# Fitting a nanobody to a DUF2019 protein

Our target was a DUF2019 domain-containing protein from the Hyphomicrobiales. The site was a mostly helical surface, with a stretch of loop near the end of the chain.

Here is the target sequence: MTKRTRYQDAATSELVALFETITTEQCDASWCWQASRYNRLFGQMVAICDELKSRAGDQRLALLPLLQSENVQVRLMAAIQLLALAPDQARSALESVVASGYMPQVADARGMLRALDEGTYVSQ

And here is the starting binder, a nanobody of 126 residues: EVQLVESGGGLVQPGGSLRLSCAASGRTSSIANMAWFRQAPGQEREFVAGISLSFGVILYADSVRGRFTNSRDNSKNTLYLQMNSLRAEDTAVYYCAAHNIHFFSSLVRVEKYDYWGQGTLVTVSS

Nobody measured binding here; every structure and outcome came from a prediction model. Residues are numbered sequentially along each chain, with no antibody numbering scheme. A script made each mutant from the best design so far, which I'll call the parent sequence.

## CDR3 and the target's helices

We began with H102N and F104L, in the binder's CDR3 loop. His102 had rested against the target's Tyr38, Asn39 and Phe42, while Phe104 lay on the target's Asp108 and Gly111, with a backbone hydrogen bond to that aspartate. The model said the pair strengthened the interface, and this mutant became the parent sequence.

Asn102 now hydrogen-bonded to the target's Asn39, and Leu104 kept the old contacts while reaching the target's Met112. Elsewhere, the binder's Phe55, Tyr60 and Arg65 gained contacts. An amide partner for asparagine and an aliphatic partner for methionine both made chemical sense, though neither mutation was tested alone.

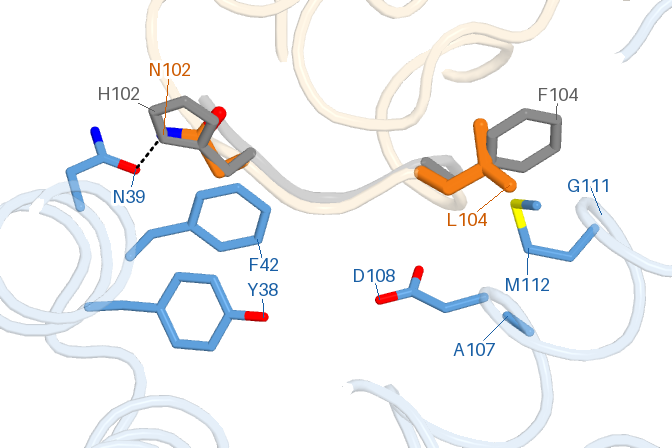
H102N and F104L, with old side chains gray, new ones orange, and target residues including Asn39, Asp108 and Met112 blue. Dashes in these pictures mark polar contacts in a single prediction; the text follows the consensus of the predictions, so the two can differ.

## Around the target's Phe42

Next came S54K and N100A. Ser54, in CDR2, had touched the target's Phe42, and Asn100 had made a backbone hydrogen bond to the target's Asn39. Once both mutations were in the sequence, predicted affinity was far lower. The model could not place the binder reliably. Perhaps a long, charged lysine fitted poorly beside the aromatic ring, but the alanine may also have mattered.

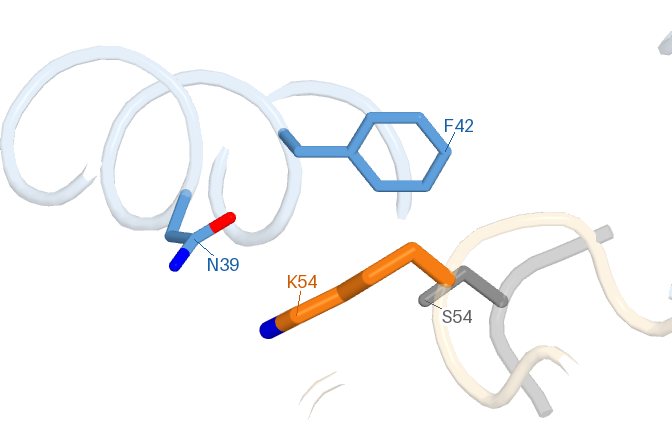
S54K beside the target's Asn39 and Phe42.

S54L and F55I changed that serine again, along with a phenylalanine that had nestled among the target's Phe42, Met77, Ile80 and Met112. Predicted binding by this mutant trailed far behind that of the parent sequence. No dependable pose emerged. Both replacements were hydrophobic, so I suspect this patch needed a particular shape as well as a greasy partner.

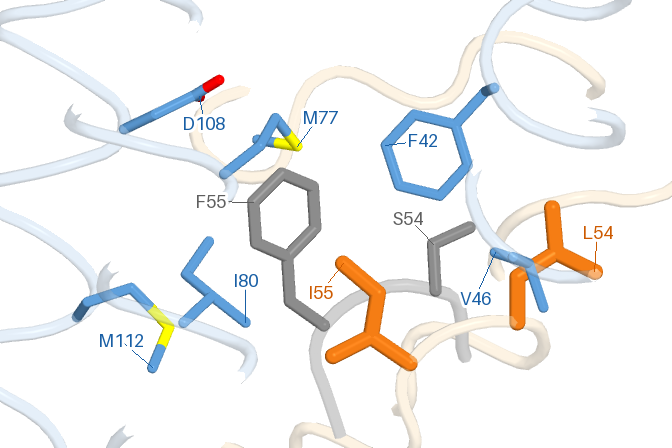
S54L and F55I with the target's Phe42, Met77, Ile80 and Met112.

F55D and N102F replaced the same ring and the asparagine that had bonded to the target's Asn39. For this mutant, the modelled interface bound far worse, and its geometry was uncertain. Burying a carboxylate among hydrophobic residues is usually costly, and phenylalanine lacks asparagine's hydrogen-bonding amide, so either change could have been responsible.

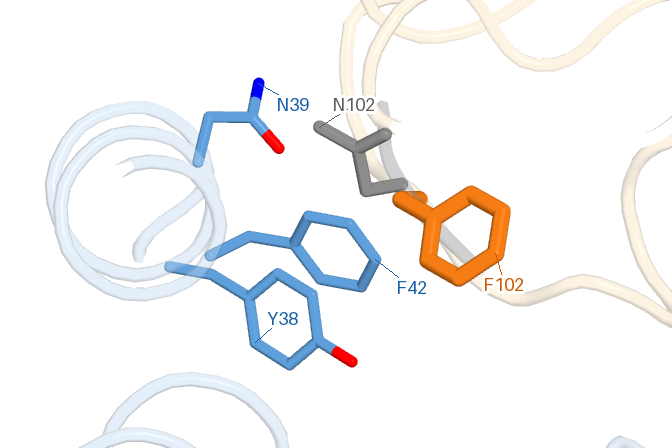
N102F near the target's Tyr38, Asn39 and Phe42.

## CDR3 and the target's Asp108

Then we had L104A and S105T. Leu104 had covered the target's Asp108, Gly111 and Met112, while Ser105 touched the target's Ala107 and hydrogen-bonded to its Asp108. According to the model, these mutations greatly weakened the interface. There was no trustworthy pose to inspect, but alanine was plausibly too short to reach the methionine.

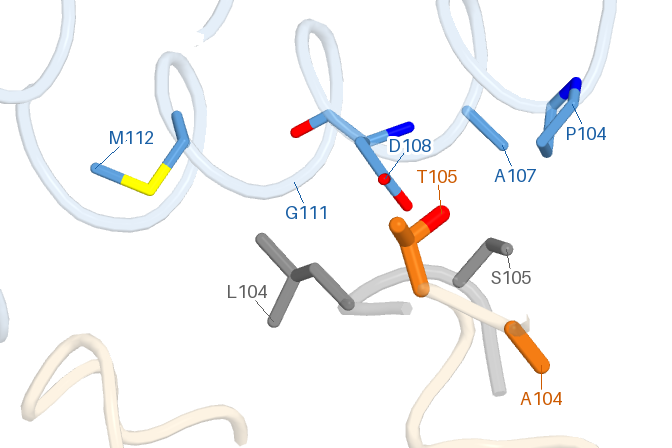
L104A and S105T, laid onto the parent's pose, near the target's Ala107, Asp108 and Met112.

F103Y and L104F altered that leucine and its neighbour Phe103, which had leaned on the target's Ser30, Tyr38 and Pro104. With these in place, computed affinity fell sharply, and the binder's position was unresolved. The added hydroxyl or the larger residue at 104 may have crowded the loop, although the starting design had accommodated Phe104.

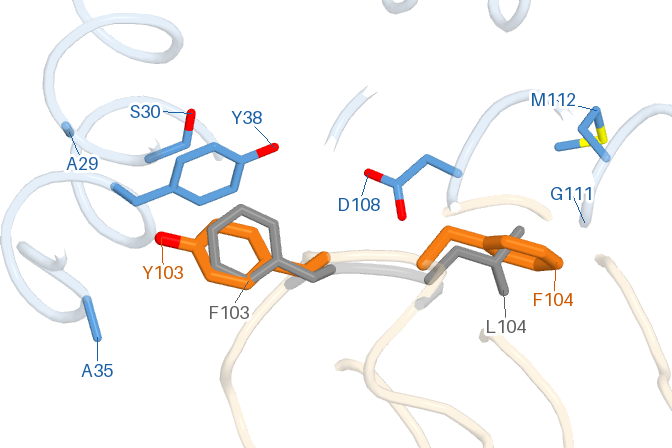
F103Y and L104F with the target's Ser30, Tyr38, Asp108 and Met112.

I101F and L104V paired another change at the leucine with one at Ile101, which had only grazed the target's Asn39. Modelled binding fell short of the parent sequence's. Phe101 found the target's Trp33 and Ala35, but the binder lost contact with the target's Met112 at both Val104 and Phe55. Those losses may have outweighed the new aromatic contacts.

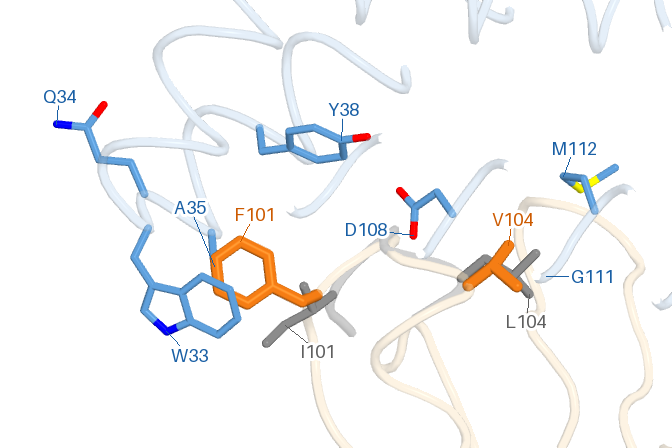
I101F and L104V with the target's Trp33, Ala35, Asp108 and Met112.

N102T and S105T put threonine in place of the residues that had hydrogen-bonded to the target's Asn39 and Asp108, respectively. For this mutant, the interface was predicted to bind much worse. Thr102 preserved the bonds to Asn39, whereas Thr105 kept its backbone bond to Asp108 but lost the side-chain one. Threonine's extra methyl may have turned the hydroxyl away from the carboxylate.

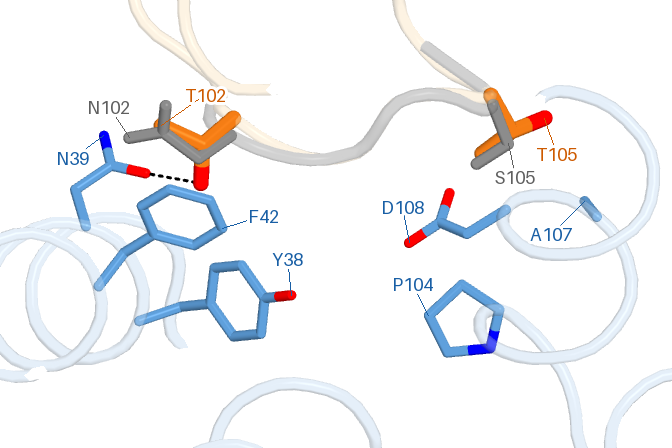
N102T and S105T with the target's Asn39, Phe42, Ala107 and Asp108.

L104N and S105R again replaced the leucine and serine that had met the target's Asp108. Assessed for binding, the mutant was expected to hold far less strongly than the parent sequence. The model found no convincing arrangement. Arginine might seem a natural partner for aspartate, but its bulk, or the loss of leucine's hydrophobic surface, probably counted for more.

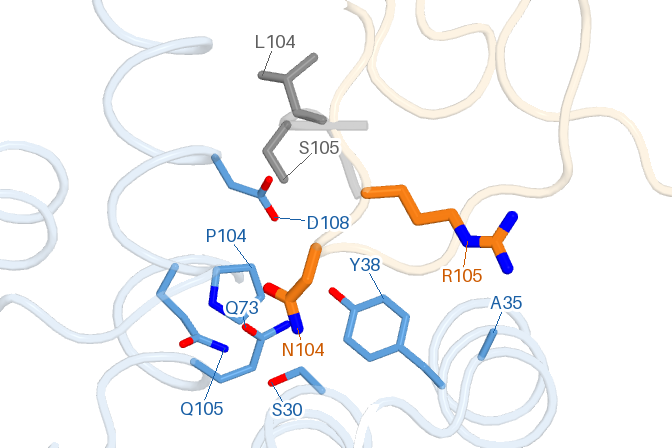
L104N and S105R, laid onto the parent's pose, near the target's Tyr38, Pro104 and Asp108.

## CDR2 along the target's terminal loop

G56Y and I58F took us back to CDR2. Gly56 and Ile58 had paired, backbone to backbone, with the target's Val122 and Thr120, respectively. The model said these mutations strengthened the interface, and both were carried into the parent sequence.

The backbone bonds survived. Tyr56 added contacts with the target's Ile80, Tyr121 and Gln124, and Phe58 lay against its Val122. The rings likely buried more surface around an existing backbone pairing, though I can't divide the credit between them.

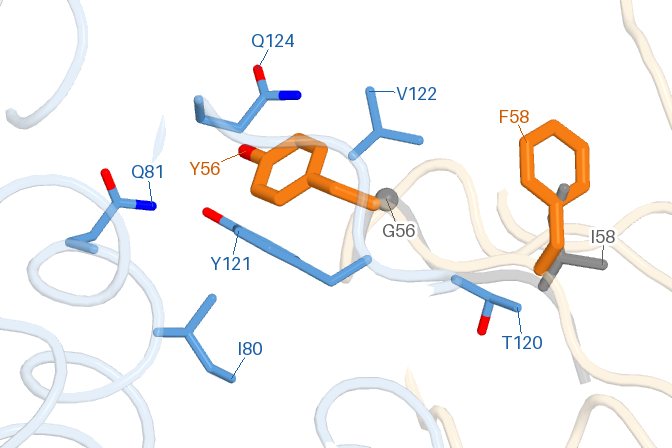
G56Y and I58F with the target's Ile80, Thr120, Tyr121, Val122 and Gln124.

## Across the CDR2 and CDR3 surface

With F103P and L104W, we changed the ring that had spanned the target's Ser30, Tyr38, Pro104 and Asp108, and the leucine beside its Met112. Once these were introduced, expected affinity was much lower, and no pose was credible. Proline may have distorted the loop, or tryptophan may have been too large.

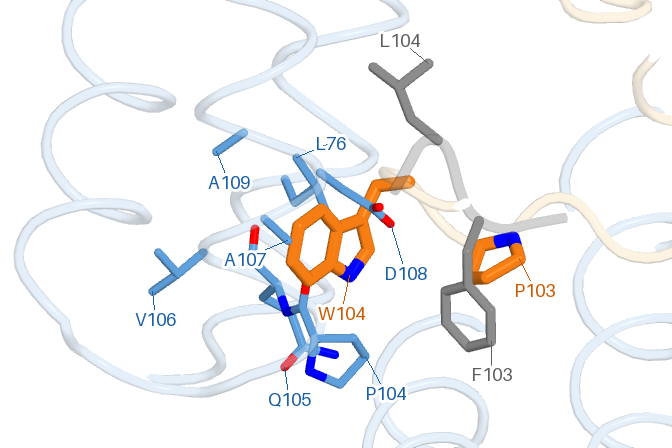
F103P and L104W, laid onto the parent's pose, near the target's Pro104, Ala107 and Asp108.

S54M and V57I followed. Ser54 had still touched the target's Phe42, and Val57 had sat among its Met112, Ala115 and Tyr121. Computed binding lagged far behind that of the parent sequence. Yet both new residues kept the same partners, and the binder lost only the packing of its Arg65 against the target's Glu118. The contacts didn't explain so large a drop.

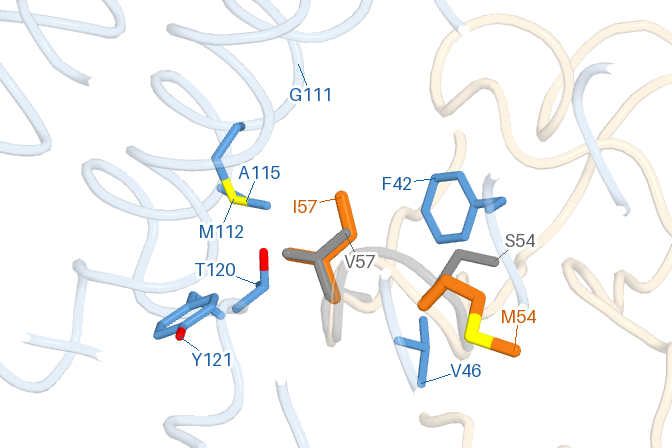
S54M and V57I with the target's Phe42, Met112, Ala115 and Tyr121.

Y56G and L104F restored two starting residues, removing the tyrosine along the target's loop and the leucine against its Met112. For this mutant, the predicted interface bound far worse, with no reliable placement. Each reversal undid part of an earlier gain, presumably giving up its packing. Still, the starting design had docked with both residues, so the surrounding sequence apparently mattered.

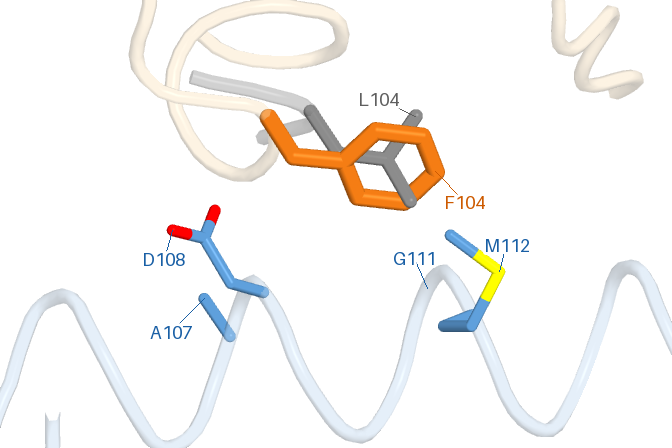
L104F beside the target's Ala107, Asp108, Gly111 and Met112.

Y56I and N102Q changed that tyrosine and the asparagine that had bonded to the target's Asn39 beside its Tyr38 and Phe42. When binding was modelled, this mutant held much less strongly than the parent sequence. Its contacts could not be assigned with confidence. Glutamine's extra carbon may have misplaced the amide, and isoleucine may have been a poor substitute for a flat ring.

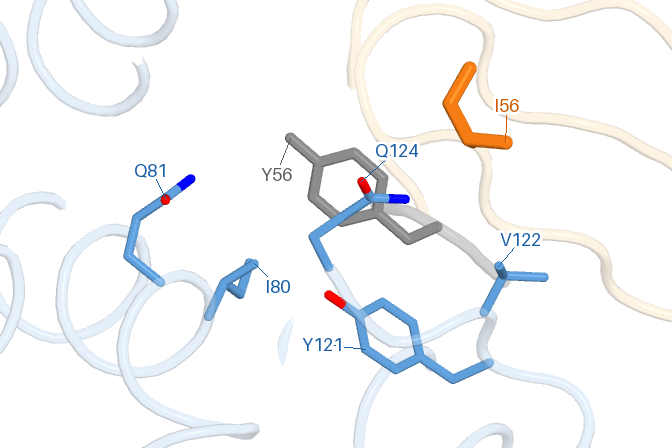
Y56I among the target's Ile80, Gln81, Tyr121, Val122 and Gln124.

F58L and F103I exchanged two rings for aliphatic side chains. Phe58 had touched the target's Val122, and Phe103 the patch around its Tyr38. In the computed assessment, the mutant bound about as strongly as the parent sequence, which stayed unchanged. Several packing contacts disappeared, including some made by the binder's Phe55 and Tyr56. But Leu58 kept its backbone bonds to the target's Thr120, and Ile103 still met the target's Tyr38 and Pro104, which may have sufficed.

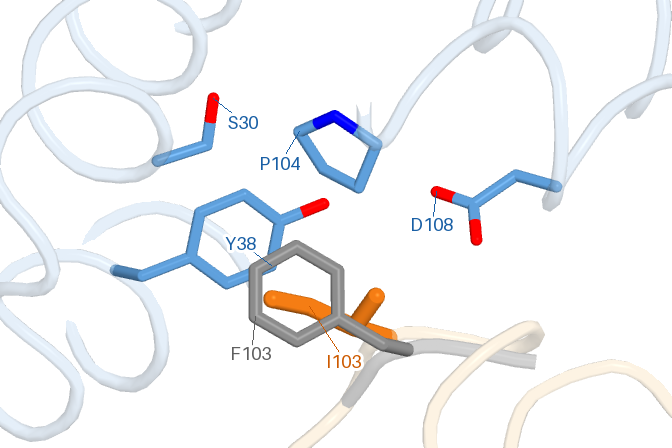
F103I with the target's Ser30, Tyr38, Pro104 and Asp108.

V57A and I101V shortened the valine lying on the target's Met112, Ala115 and Tyr121, and the isoleucine brushing its Asn39. The model said the interface remained about as strong, and the parent sequence was retained. Ala57 touched only the methionine, while Val101 stayed marginal. The trimmed atoms seemed to have contributed little.

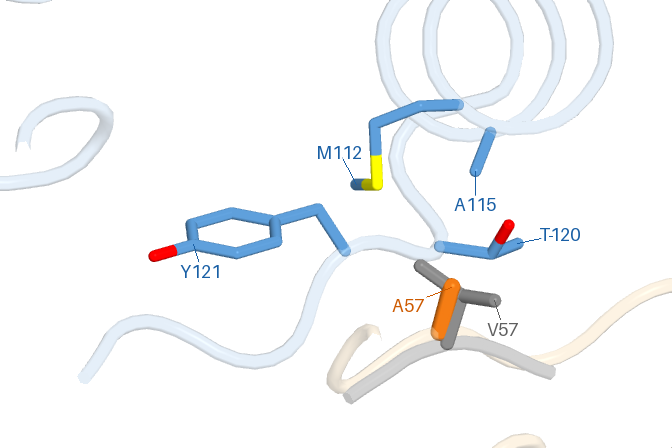
V57A near the target's Met112, Ala115, Thr120 and Tyr121.

I101L and V108I changed that same isoleucine and the binder's Val108, which had made no consistent target contact. Once both were in the sequence, predicted affinity was higher, and this mutant became the parent sequence. Leu101 merely skimmed the target's Ala35 and Asn39, Ile108 found no steady partner, and the binder's Asn102 lost its contact with the target's Tyr38. The contacts offered no explanation; an effect on the shape of CDR3 is only a guess.

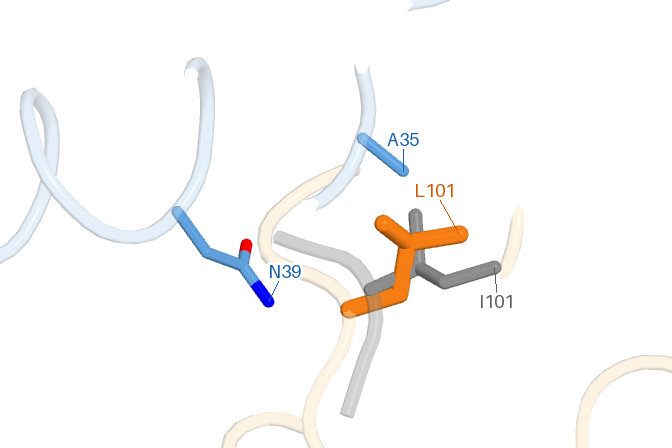
I101L beside the target's Ala35 and Asn39.

## The interface as a whole

That last mutant was the best overall, carrying G56Y, I58F, I101L, H102N, F104L and V108I. It was predicted to bind far better than the starting design, with a confidently modelled interface.

Here is its sequence: EVQLVESGGGLVQPGGSLRLSCAASGRTSSIANMAWFRQAPGQEREFVAGISLSFYVFLYADSVRGRFTNSRDNSKNTLYLQMNSLRAEDTAVYYCAAHNLNFLSSLIRVEKYDYWGQGTLVTVSS

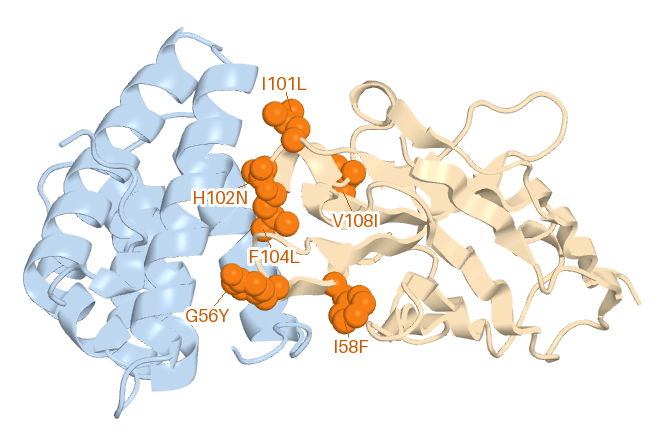
The final complex, with the target pale blue, the binder pale orange, and side chains that differ from the start as orange spheres.

So what did this target want? In CDR2, the predictions favored a small serine at 54, phenylalanine at 55 against the target's hydrophobic patch, and tyrosine at 56, with the backbones of 56 and 58 paired to the target's loop. In CDR3, they favored asparagine at 102 for the target's Asn39, leucine at 104 for its Met112, and serine at 105 for its Asp108. The binder's framework also took part, with Asp62 and Arg65 forming salt bridges to the target's Arg114 and Glu118, although neither was mutated.

The predictions tolerated some smaller hydrophobic residues at binder positions 57, 58, 101 and 103, and preferred Leu101 together with Ile108. They disfavored mutants that enlarged 54 or 105, removed the ring at 55, or replaced Asn102 or Leu104, even with close chemical relatives. Because every mutation came with a partner, each of these single-position preferences remained an inference.